# Designing a nanobody against RelE

The target is the addiction module toxin RelE from Methylocella silvestris.

Target sequence: MKAYRTRSFQREAKNDGVSDEDCAEALRRAERGLIDADLGGCLIKQRIPRGNRGAAKGSSAIIFYKREEIAVYLHIFPKSGKANLTRSELEAYRAFAQELEKLTAEKFEELVAKKGWRELQI

Starting nanobody, numbered sequentially along the chain: EVQLQESGGGLVQAGGSLRLSCAASGRTDSIYVMGWFRQAPGKEREFVAEINWELGTTYYADSVKGRFTISRDNAKNTVYLQMNSLKPEDTAVYYCAARLFSRSDVYYWGQGTQVTVSS

The predicted pose of the binder on its target:
Amino acid sequence: MKAYRTRSFQREAKNDGVSDEDCAEALRRAERGLIDADLGGCLIKQRIPRGNRGAAKGSSAIIFYKREEIAVYLHIFPKSGKANLTRSELEAYRAFAQELEKLTAEKFEELVAKKGWRELQI
Amino acid sequence: EVQLQESGGGLVQAGGSLRLSCAASGRTDSIYVMGWFRQAPGKEREFVAEINWELGTTYYADSVKGRFTISRDNAKNTVYLQMNSLKPEDTAVYYCAARLFSRSDVYYWGQGTQVTVSS
């Protein structure tokens, strides 16, 4: 399983206080078959549990996901934001997911090496 | 919202080159694609080129393939259009355009920059 975070997701996660381990746990749940919402087009929505304690509010992430193969973290809903994508947003993320399906492993390596993507350790 | 500012237009002889720039500011964290359209006098605005912001993949109108190259500088939130082998038919106002994931149903537009190619 390979997991990546886009440059945009990384900025959103930082702003919302979401750590790498918070993301990894949400993906481990999906790998066990615990998917919070299936959005179609290889997209899922997962709650991201906080890795530290307190009365923290859960965040949700939009993930391009193919079980046992690949995940790409695309977007995070801030805790004070909306609960779901609009139709227009979902159409854009589905179009982006179709582009992701065309990429080779070499292109993902290039995105990490040169375009600010980061691999997530599971 | 996102704001777009073009620069680099001007007058050039046929066969020459120009490089256009477009700087994005505001809500740049949700940019899906950026690109260029152009509009010649009396004609409809037409697509020229686009680049996927995260992936760097590009798409070009047939009329400019092999002559124009779109690229980006993520650190500066800037997209470029390198225009080579310019023809009088390339004369137009060039508009920077962006689509955001948050509003993929509309384009955000710059003010435009004039490109004039003399024979």
């Amino acid at each position: 399983m390979k997991a990546y975070r886009t440059r945009s997701f990384q900025r959103e996660a930082k702003n919302d206080g979401v750590s790498d381990e918070d993301c990894a746990e949400a993906l481990r749940r999906a790998e066990r078959g615990l998917i919070d919402a299936d959005l179609g087009g290889c997209l899922i929505k997962q709650r991201i549990p906080r890795g530290n304690r307190g009365a923290a509010k859960g965040s949700s992430a939009i993930i391009f996901y193919k079980r046992e193969e690949i995940a790409v973290y695309l977007h995070i809903f801030p805790k004070s934001g909306k609960a779901n994508l609009t139709r227009s947003e979902l159409e854009a993320y589905r179009a982006f997911a179709q582009e992701l399906e065309k990429l080779t492993a070499e292109k993902f390596e290039e995105l990490v090496a040169k375009k600010g993507w980061r691999e997530l350790q599971i | 919202e996102v704001q777009l500012q073009e620069s680099g237009g001007g007058l050039v002889q046929a066969g020459g080159s120009l490089r256009l720039s477009c700087a994005a500011s505001g809500r740049t964290d949700s940019i899906y694609v950026m690109g260029w359209f152009r509009q010649a006098p009396g004609k409809e605005r037409e697509f020229v080129a686009e680049i996927n912001w995260e992936l760097g993949t590009t798409y070009y109108a047939d009329s400019v393939k092999g002559r124009f190259t779109i690229s980006r500088d993520n650190a500066k939130n800037t997209v470029y259009l390198q225009m080579n082998s310019l023809k009088p038919e390339d004369t137009a106002v060039y508009y920077c355009a962006a689509r955001l994931f948050s509003r993929s149903d509309v384009y955000y537009w710059g003010q435009g920059t004039q490109v004039t190619v003399s024979s």

All structures and outcomes here are computed predictions, and none has been confirmed by experiment.

## The binder's loops against the target's helices

Step 1 changes the binder from D to L at position 29, F to W at 101 and D to E at 105. D29, in CDR1, makes a backbone hydrogen bond with target S8; in CDR3, F101 rests against target A92, Y93 and F96, and D105 against S88. Computed binding goes down sharply. The binder docks differently, with W101 against target F96 and E99, while L29 and E105 find no lasting partners.

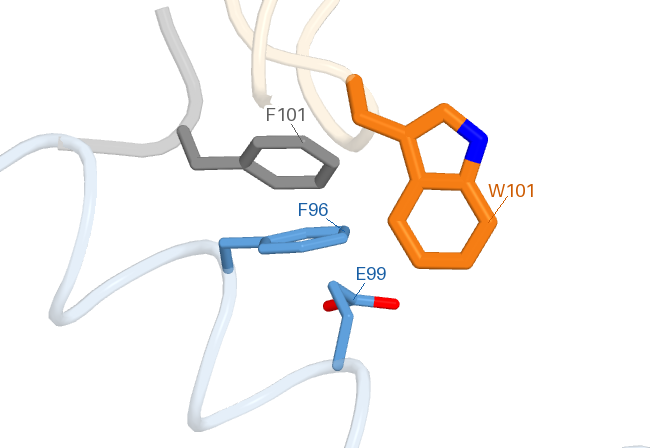
F to W at 101 near target F96 and E99, with the old binder overlaid on the new pose (old side chain gray, new orange, target blue). The close-ups each come from a single predicted structure, whose polar contacts are dashed; the description keeps to bonds found in a majority of the models.

Step 2 returns to the start with L to I at 55, F to S at 101 and S to A at 102. L55, in CDR2, lies against target F96, L100 and W117, F101 meets target Y93 and F96, and S102 grazes E89. The variant comes out far behind in the prediction. No reliable pose emerges, perhaps because two hydrophobic contacts are disturbed at once.

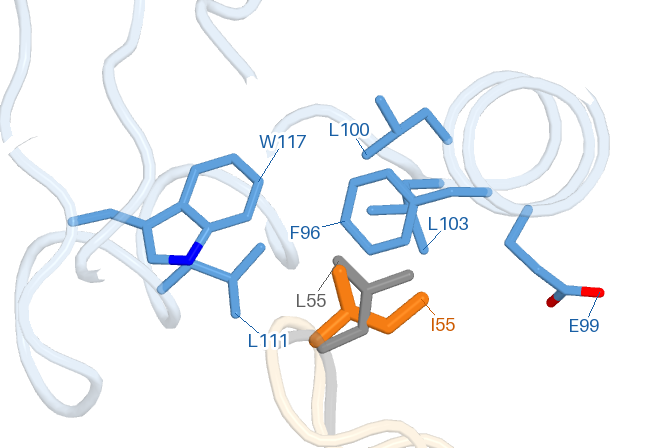
L to I at 55, overlaid on the earlier pose, near target F96, L100 and W117.

Step 3 makes E to Y at 54 and L to V at 55. Beside the hydrophobic L55, binder E54 hydrogen-bonds to target S8, W117 and the backbone of R7. The modelled interaction gets much weaker, and the binder's placement is uncertain. Tyrosine may fit the polar site poorly, and valine has less reach than leucine.

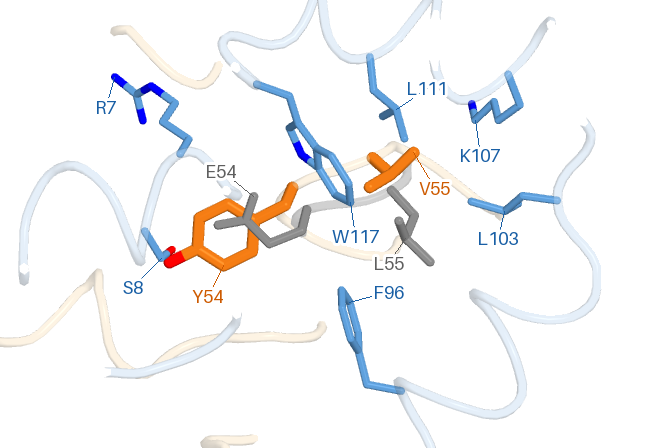
E to Y at 54 and L to V at 55, overlaid on the earlier pose, near target S8, F96 and W117.

Step 4 combines D to H at 29, T to N at 57 and S to Q at 104. D29 sits by target S8 and E12, T57 brushes E99, and S104 hydrogen-bonds to the backbone of target S88. The set is predicted to destabilize the complex greatly. H29 touches target S8 and E12, and N57 bonds to E99, but Q104 loses the S88 bond and binder L55 its backbone bond to K107. Those losses may outweigh the gains.

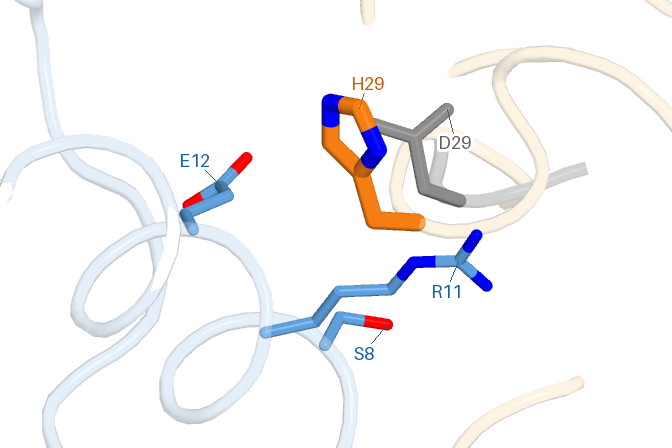
D to H at 29 near target S8, R11 and E12.

Step 5 brings E to H at 54, F to I at 101 and D to L at 105, altering the partners of target W117, F96 and S88, respectively. Computed binding falls steeply. The model finds no convincing arrangement; losing both an acid and an aromatic ring is a plausible cause.

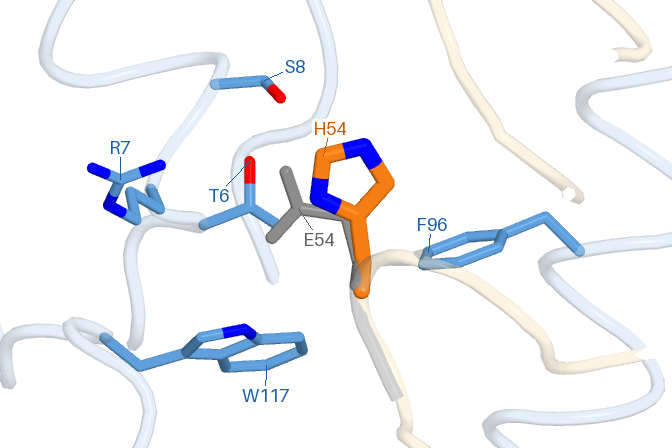
E to H at 54, overlaid on the earlier pose, near target R7, S8 and W117.

Step 6 makes E to D at 54, T to S at 57 and S to R at 102. E54 bridges target S8 and W117, while T57 and S102 only skim E99 and E89. The modelled interaction gets stronger, and all three replacements are carried forward. The shorter D54 keeps the W117 hydrogen bond, S57 bonds to target E99, and R102 bonds to H75 and forms a salt bridge with E89. Binder D29 also pairs with target R11. Better charge pairing probably helps, though no replacement is isolated.

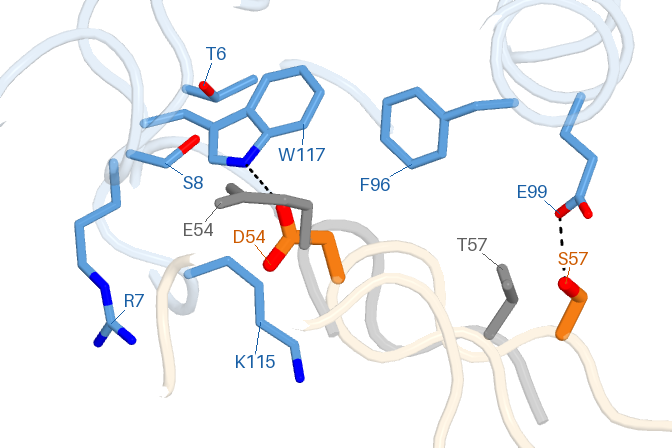
E to D at 54 and T to S at 57 near target S8, E99 and W117.

## CDR3 and the surface around target F96

Step 7 tries F to W at 101 and S to P at 104. F101 touches target A92, Y93 and F96; S104 now hydrogen-bonds to S88 and the E89 backbone. The pair comes out far behind the best design so far in the prediction. W101 retains target Y93 and F96, and P104 meets E89 and A92 without serine's hydrogen bonds. Binder W53 and N74 lose target K115, suggesting a cost elsewhere in the interface.

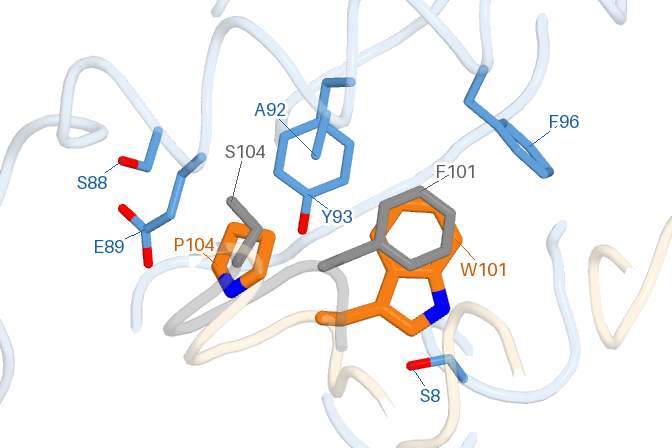
F to W at 101 and S to P at 104 near target E89, A92, Y93 and F96.

Step 8 pairs N to Y at 52 with F to W at 101, both at positions touching target F96. Computed binding goes down. Y52 extends to target E99 and W101 to H75, but the binder again loses those K115 contacts, and D29 stops resting against target S8. The larger rings may not fit well in this setting.

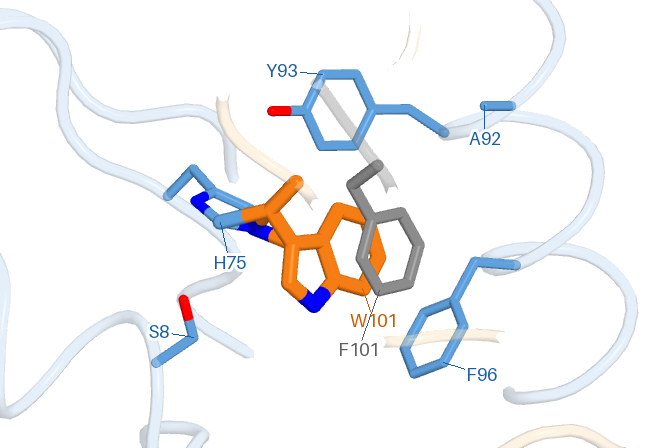
F to W at 101 near target H75, Y93 and F96.

Step 9 introduces D to K at 29, R to Y at 102 and S to K at 104. D29 and R102 form salt bridges with target R11 and E89, and S104 bonds to S88. The modelled interaction weakens greatly, with no dependable pose. Both salt bridges are removed, and lysine at 29 would probably repel target R11.

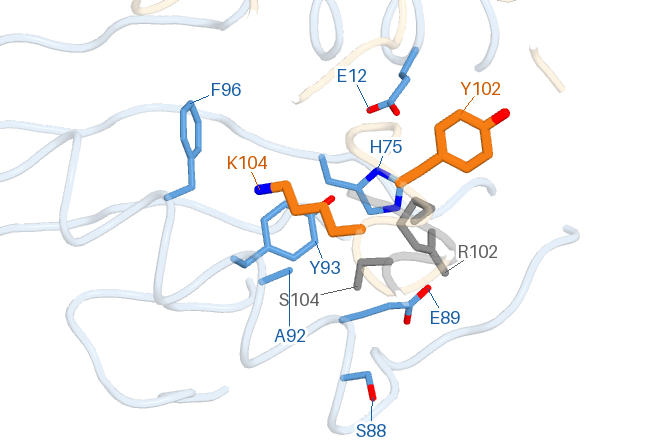
R to Y at 102 and S to K at 104 near target H75, S88 and E89.

Step 10 makes F to W at 101, R to S at 103 and S to P at 104. These residues meet target F96, E89 and S88, respectively, R103 through a backbone hydrogen bond. The combination is predicted to destabilize the complex. W101 and P104 stay against the target, but S103 disengages and binder Y32 loses target F96, which may account for the decline.

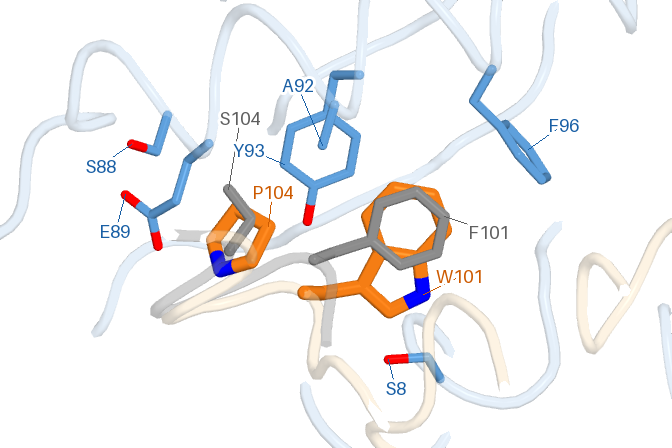
F to W at 101 and S to P at 104 near target S88, E89, Y93 and F96.

Step 11 joins Y to L at 32 with S to P at 104. Y32, in CDR1, covers target A92 and F96, and S104 bonds to S88 and E89. Computed binding goes up, giving a new best design so far. L32 keeps target F96, P104 settles against E89, A92 and Y93, and binder R27 gains a salt bridge with E12. Proline fared poorly alongside Y32 and W101, so it may need the room that smaller neighbours leave.

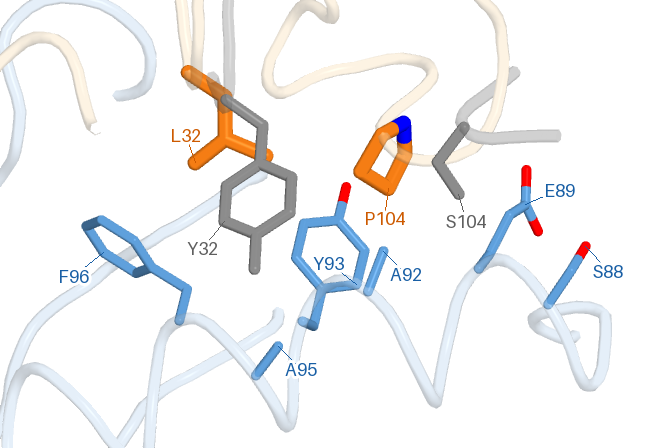
S to P at 104 and Y to L at 32 near target A92, Y93 and F96.

## CDR1, CDR2 and their partners in CDR3

Step 12 makes D to E at 29 and L to V at 32. D29 pairs with target R11 and has a backbone bond to S8, while L32 touches F96. The variant comes out behind in the prediction. The salt bridge and F96 contact survive, though the S8 bond goes. Side-chain length may matter, but the contacts give no clear explanation.

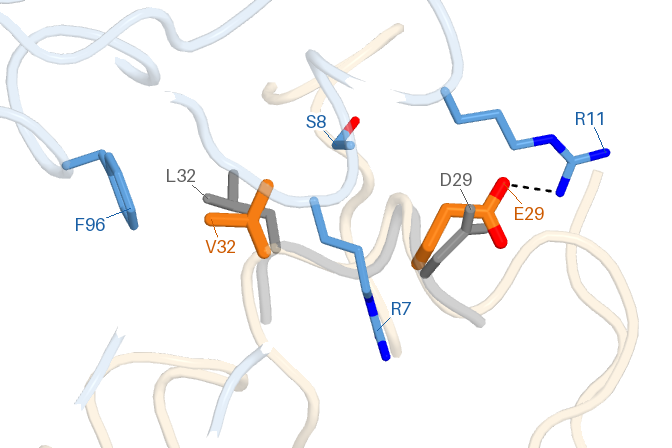
D to E at 29 and L to V at 32 near target S8, R11 and F96.

Step 13 combines N to F at 52, D to K at 54 and F to Y at 101. N52 touches target F96, D54 bonds to W117, and F101 now lies against T6, S8 and F96. Computed binding drops sharply, and the pose is unresolved. Lysine cannot accept a hydrogen bond from target W117 and may repel nearby K115, although the other replacements could contribute.

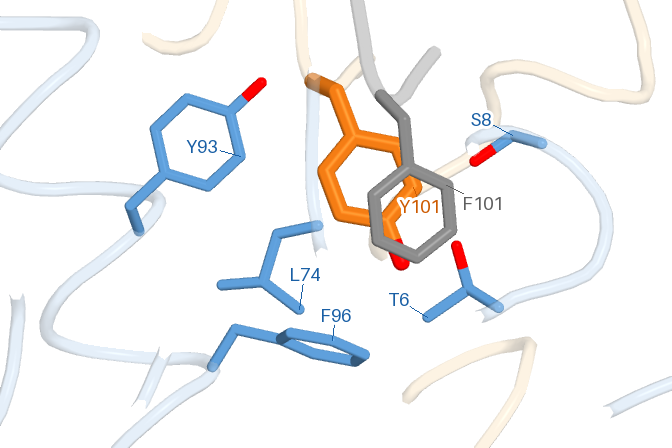
F to Y at 101 near target T6, S8, Y93 and F96.

Step 14 makes L to Y at 32, R to S at 102 and R to G at 103. L32 touches target F96, R102 grazes H75 and Y93, and R103 forms a salt bridge with E89. The modelled interaction gets far weaker. Y32 regains target A92, but G103 offers E89 only a backbone bond, and binder R27 loses its salt bridge with E12. Weaker attraction to these target acids is a likely factor.

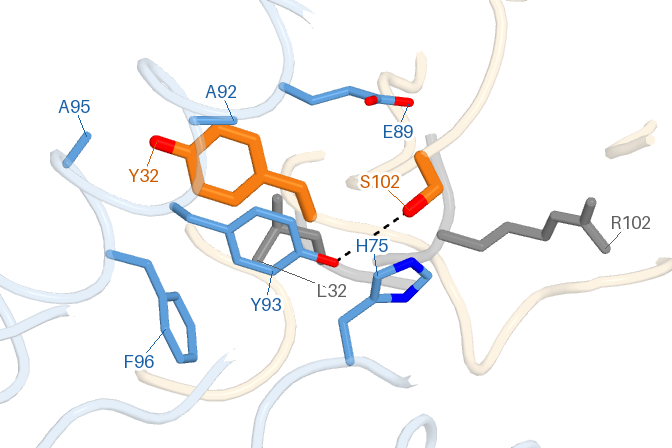
R to S at 102 and L to Y at 32 near target H75, E89, A92 and F96.

Step 15 tries L to W at 55, R to L at 99 and F to S at 101. L55 nestles among target F96, L100, L111 and W117, R99 brushes A92, and F101 meets T6, S8 and F96. These replacements are predicted to destabilize the complex severely. The pose shifts: W55 adds target L103, L99 has no stable partner, and S101 keeps only a backbone bond to Y93. Extra bulk at 55 apparently cannot offset the other changes.

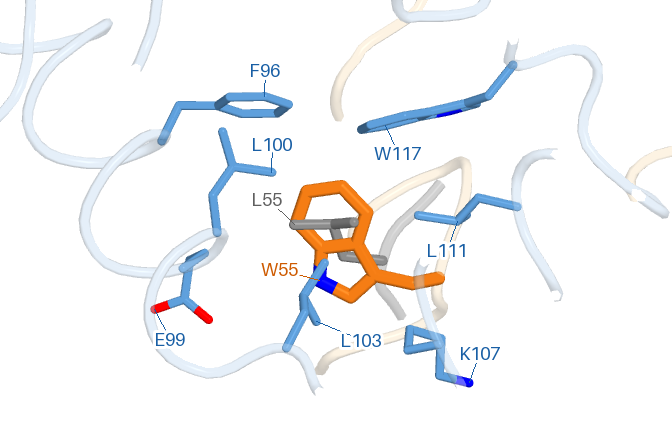
L to W at 55 near target F96, L100, L103, L111 and W117.

Step 16 makes D to G at 54 and F to T at 101, replacing the acid bonded to target W117 and the ring against F96. The variant trails far behind in the prediction and cannot be placed reliably. Both small residues probably leave important surfaces unfilled.

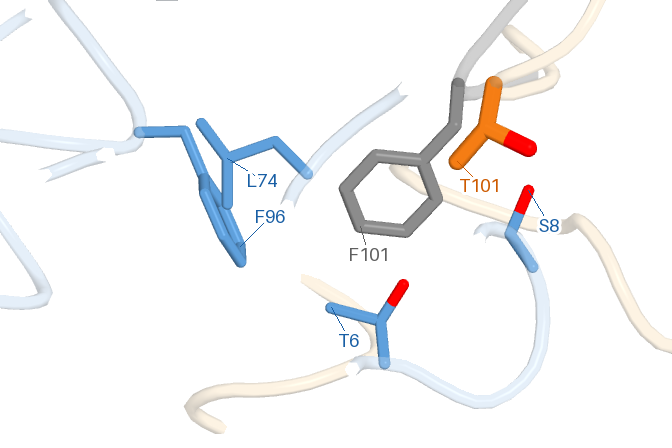
F to T at 101, overlaid on the earlier pose, near target T6, S8 and F96.

Step 17 combines M to V at 34, N to Y at 52 and F to W at 101. M34, in CDR1, has no consistent target partner, while N52 and F101 both touch target F96. Computed binding goes up, and all three are kept. Y52 spans target F96 and E99, W101 reaches S8, L74, H75, Y93 and F96, and binder Y59 engages E99 and K102. The same two rings lost ground in step 8. They may now fit because of L32 and P104, or because V34, itself away from the target, adjusts the loops.

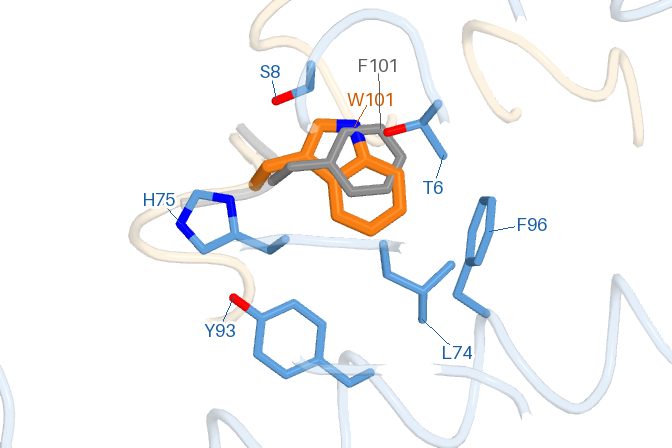
F to W at 101 near target L74, H75, Y93 and F96.

Step 18 makes S to N at 30 and D to N at 54. S30 skims target S8; D54 bonds to W117 and has a backbone hydrogen bond with K115. The modelled interaction gets weaker. N30 remains peripheral, and N54 keeps target W117 but loses the K115 bond. This suggests that the negative charge at 54 matters, although position 30 changes too.

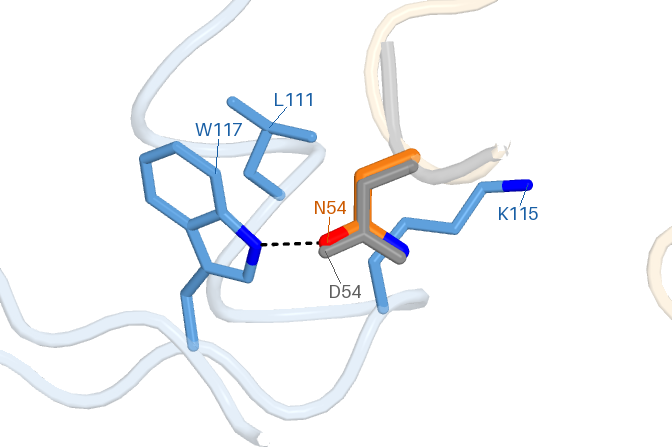
D to N at 54 near target L111, K115 and W117.

## What the target wants from a binder

The best design overall comes from step 17 and carries the replacements of steps 6, 11 and 17. It is far ahead of the start in predicted binding, with a confidently modelled interface.

Final sequence: EVQLQESGGGLVQAGGSLRLSCAASGRTDSILVVGWFRQAPGKEREFVAEIYWDLGSTYYADSVKGRFTISRDNAKNTVYLQMNSLKPEDTAVYYCAARLWRRPDVYYWGQGTQVTVSS

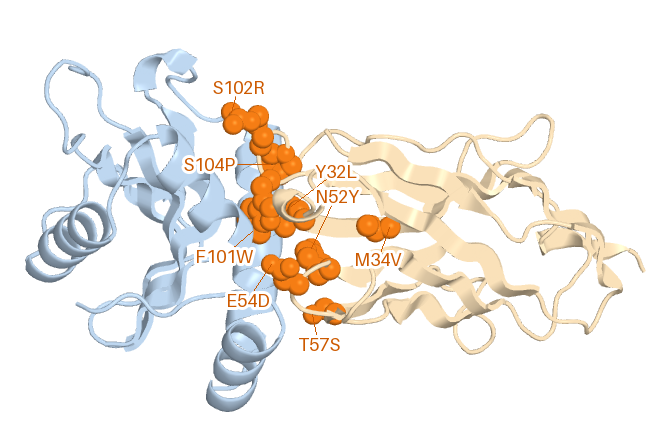
The final complex, with the target pale blue, the binder pale orange and side chains that differ from the start as orange spheres.

The predictions favor hydrophobic and aromatic cover around target F96, supplied by binder L32, Y52, L55 and W101. Leucine at 55 also reaches target L100, L111 and W117. Proline at 104 suits target A92 and Y93, although it, Y52 and W101 come out ahead only in particular combinations.

Around this core, the predictions favor matched polar groups: binder D29 facing target R11, D54 by target K115 and W117, and S57 and Y59 bonding to target E99. They also favor keeping the CDR3 arginines, with R102 finally pairing with target E12.

The changes to avoid, on these predictions, are removing the acid at 29 or 54, losing the aromatic ring at 101, and replacing L55. Each is tested only alongside other replacements, so the evidence is firmer for the pattern than for any single residue.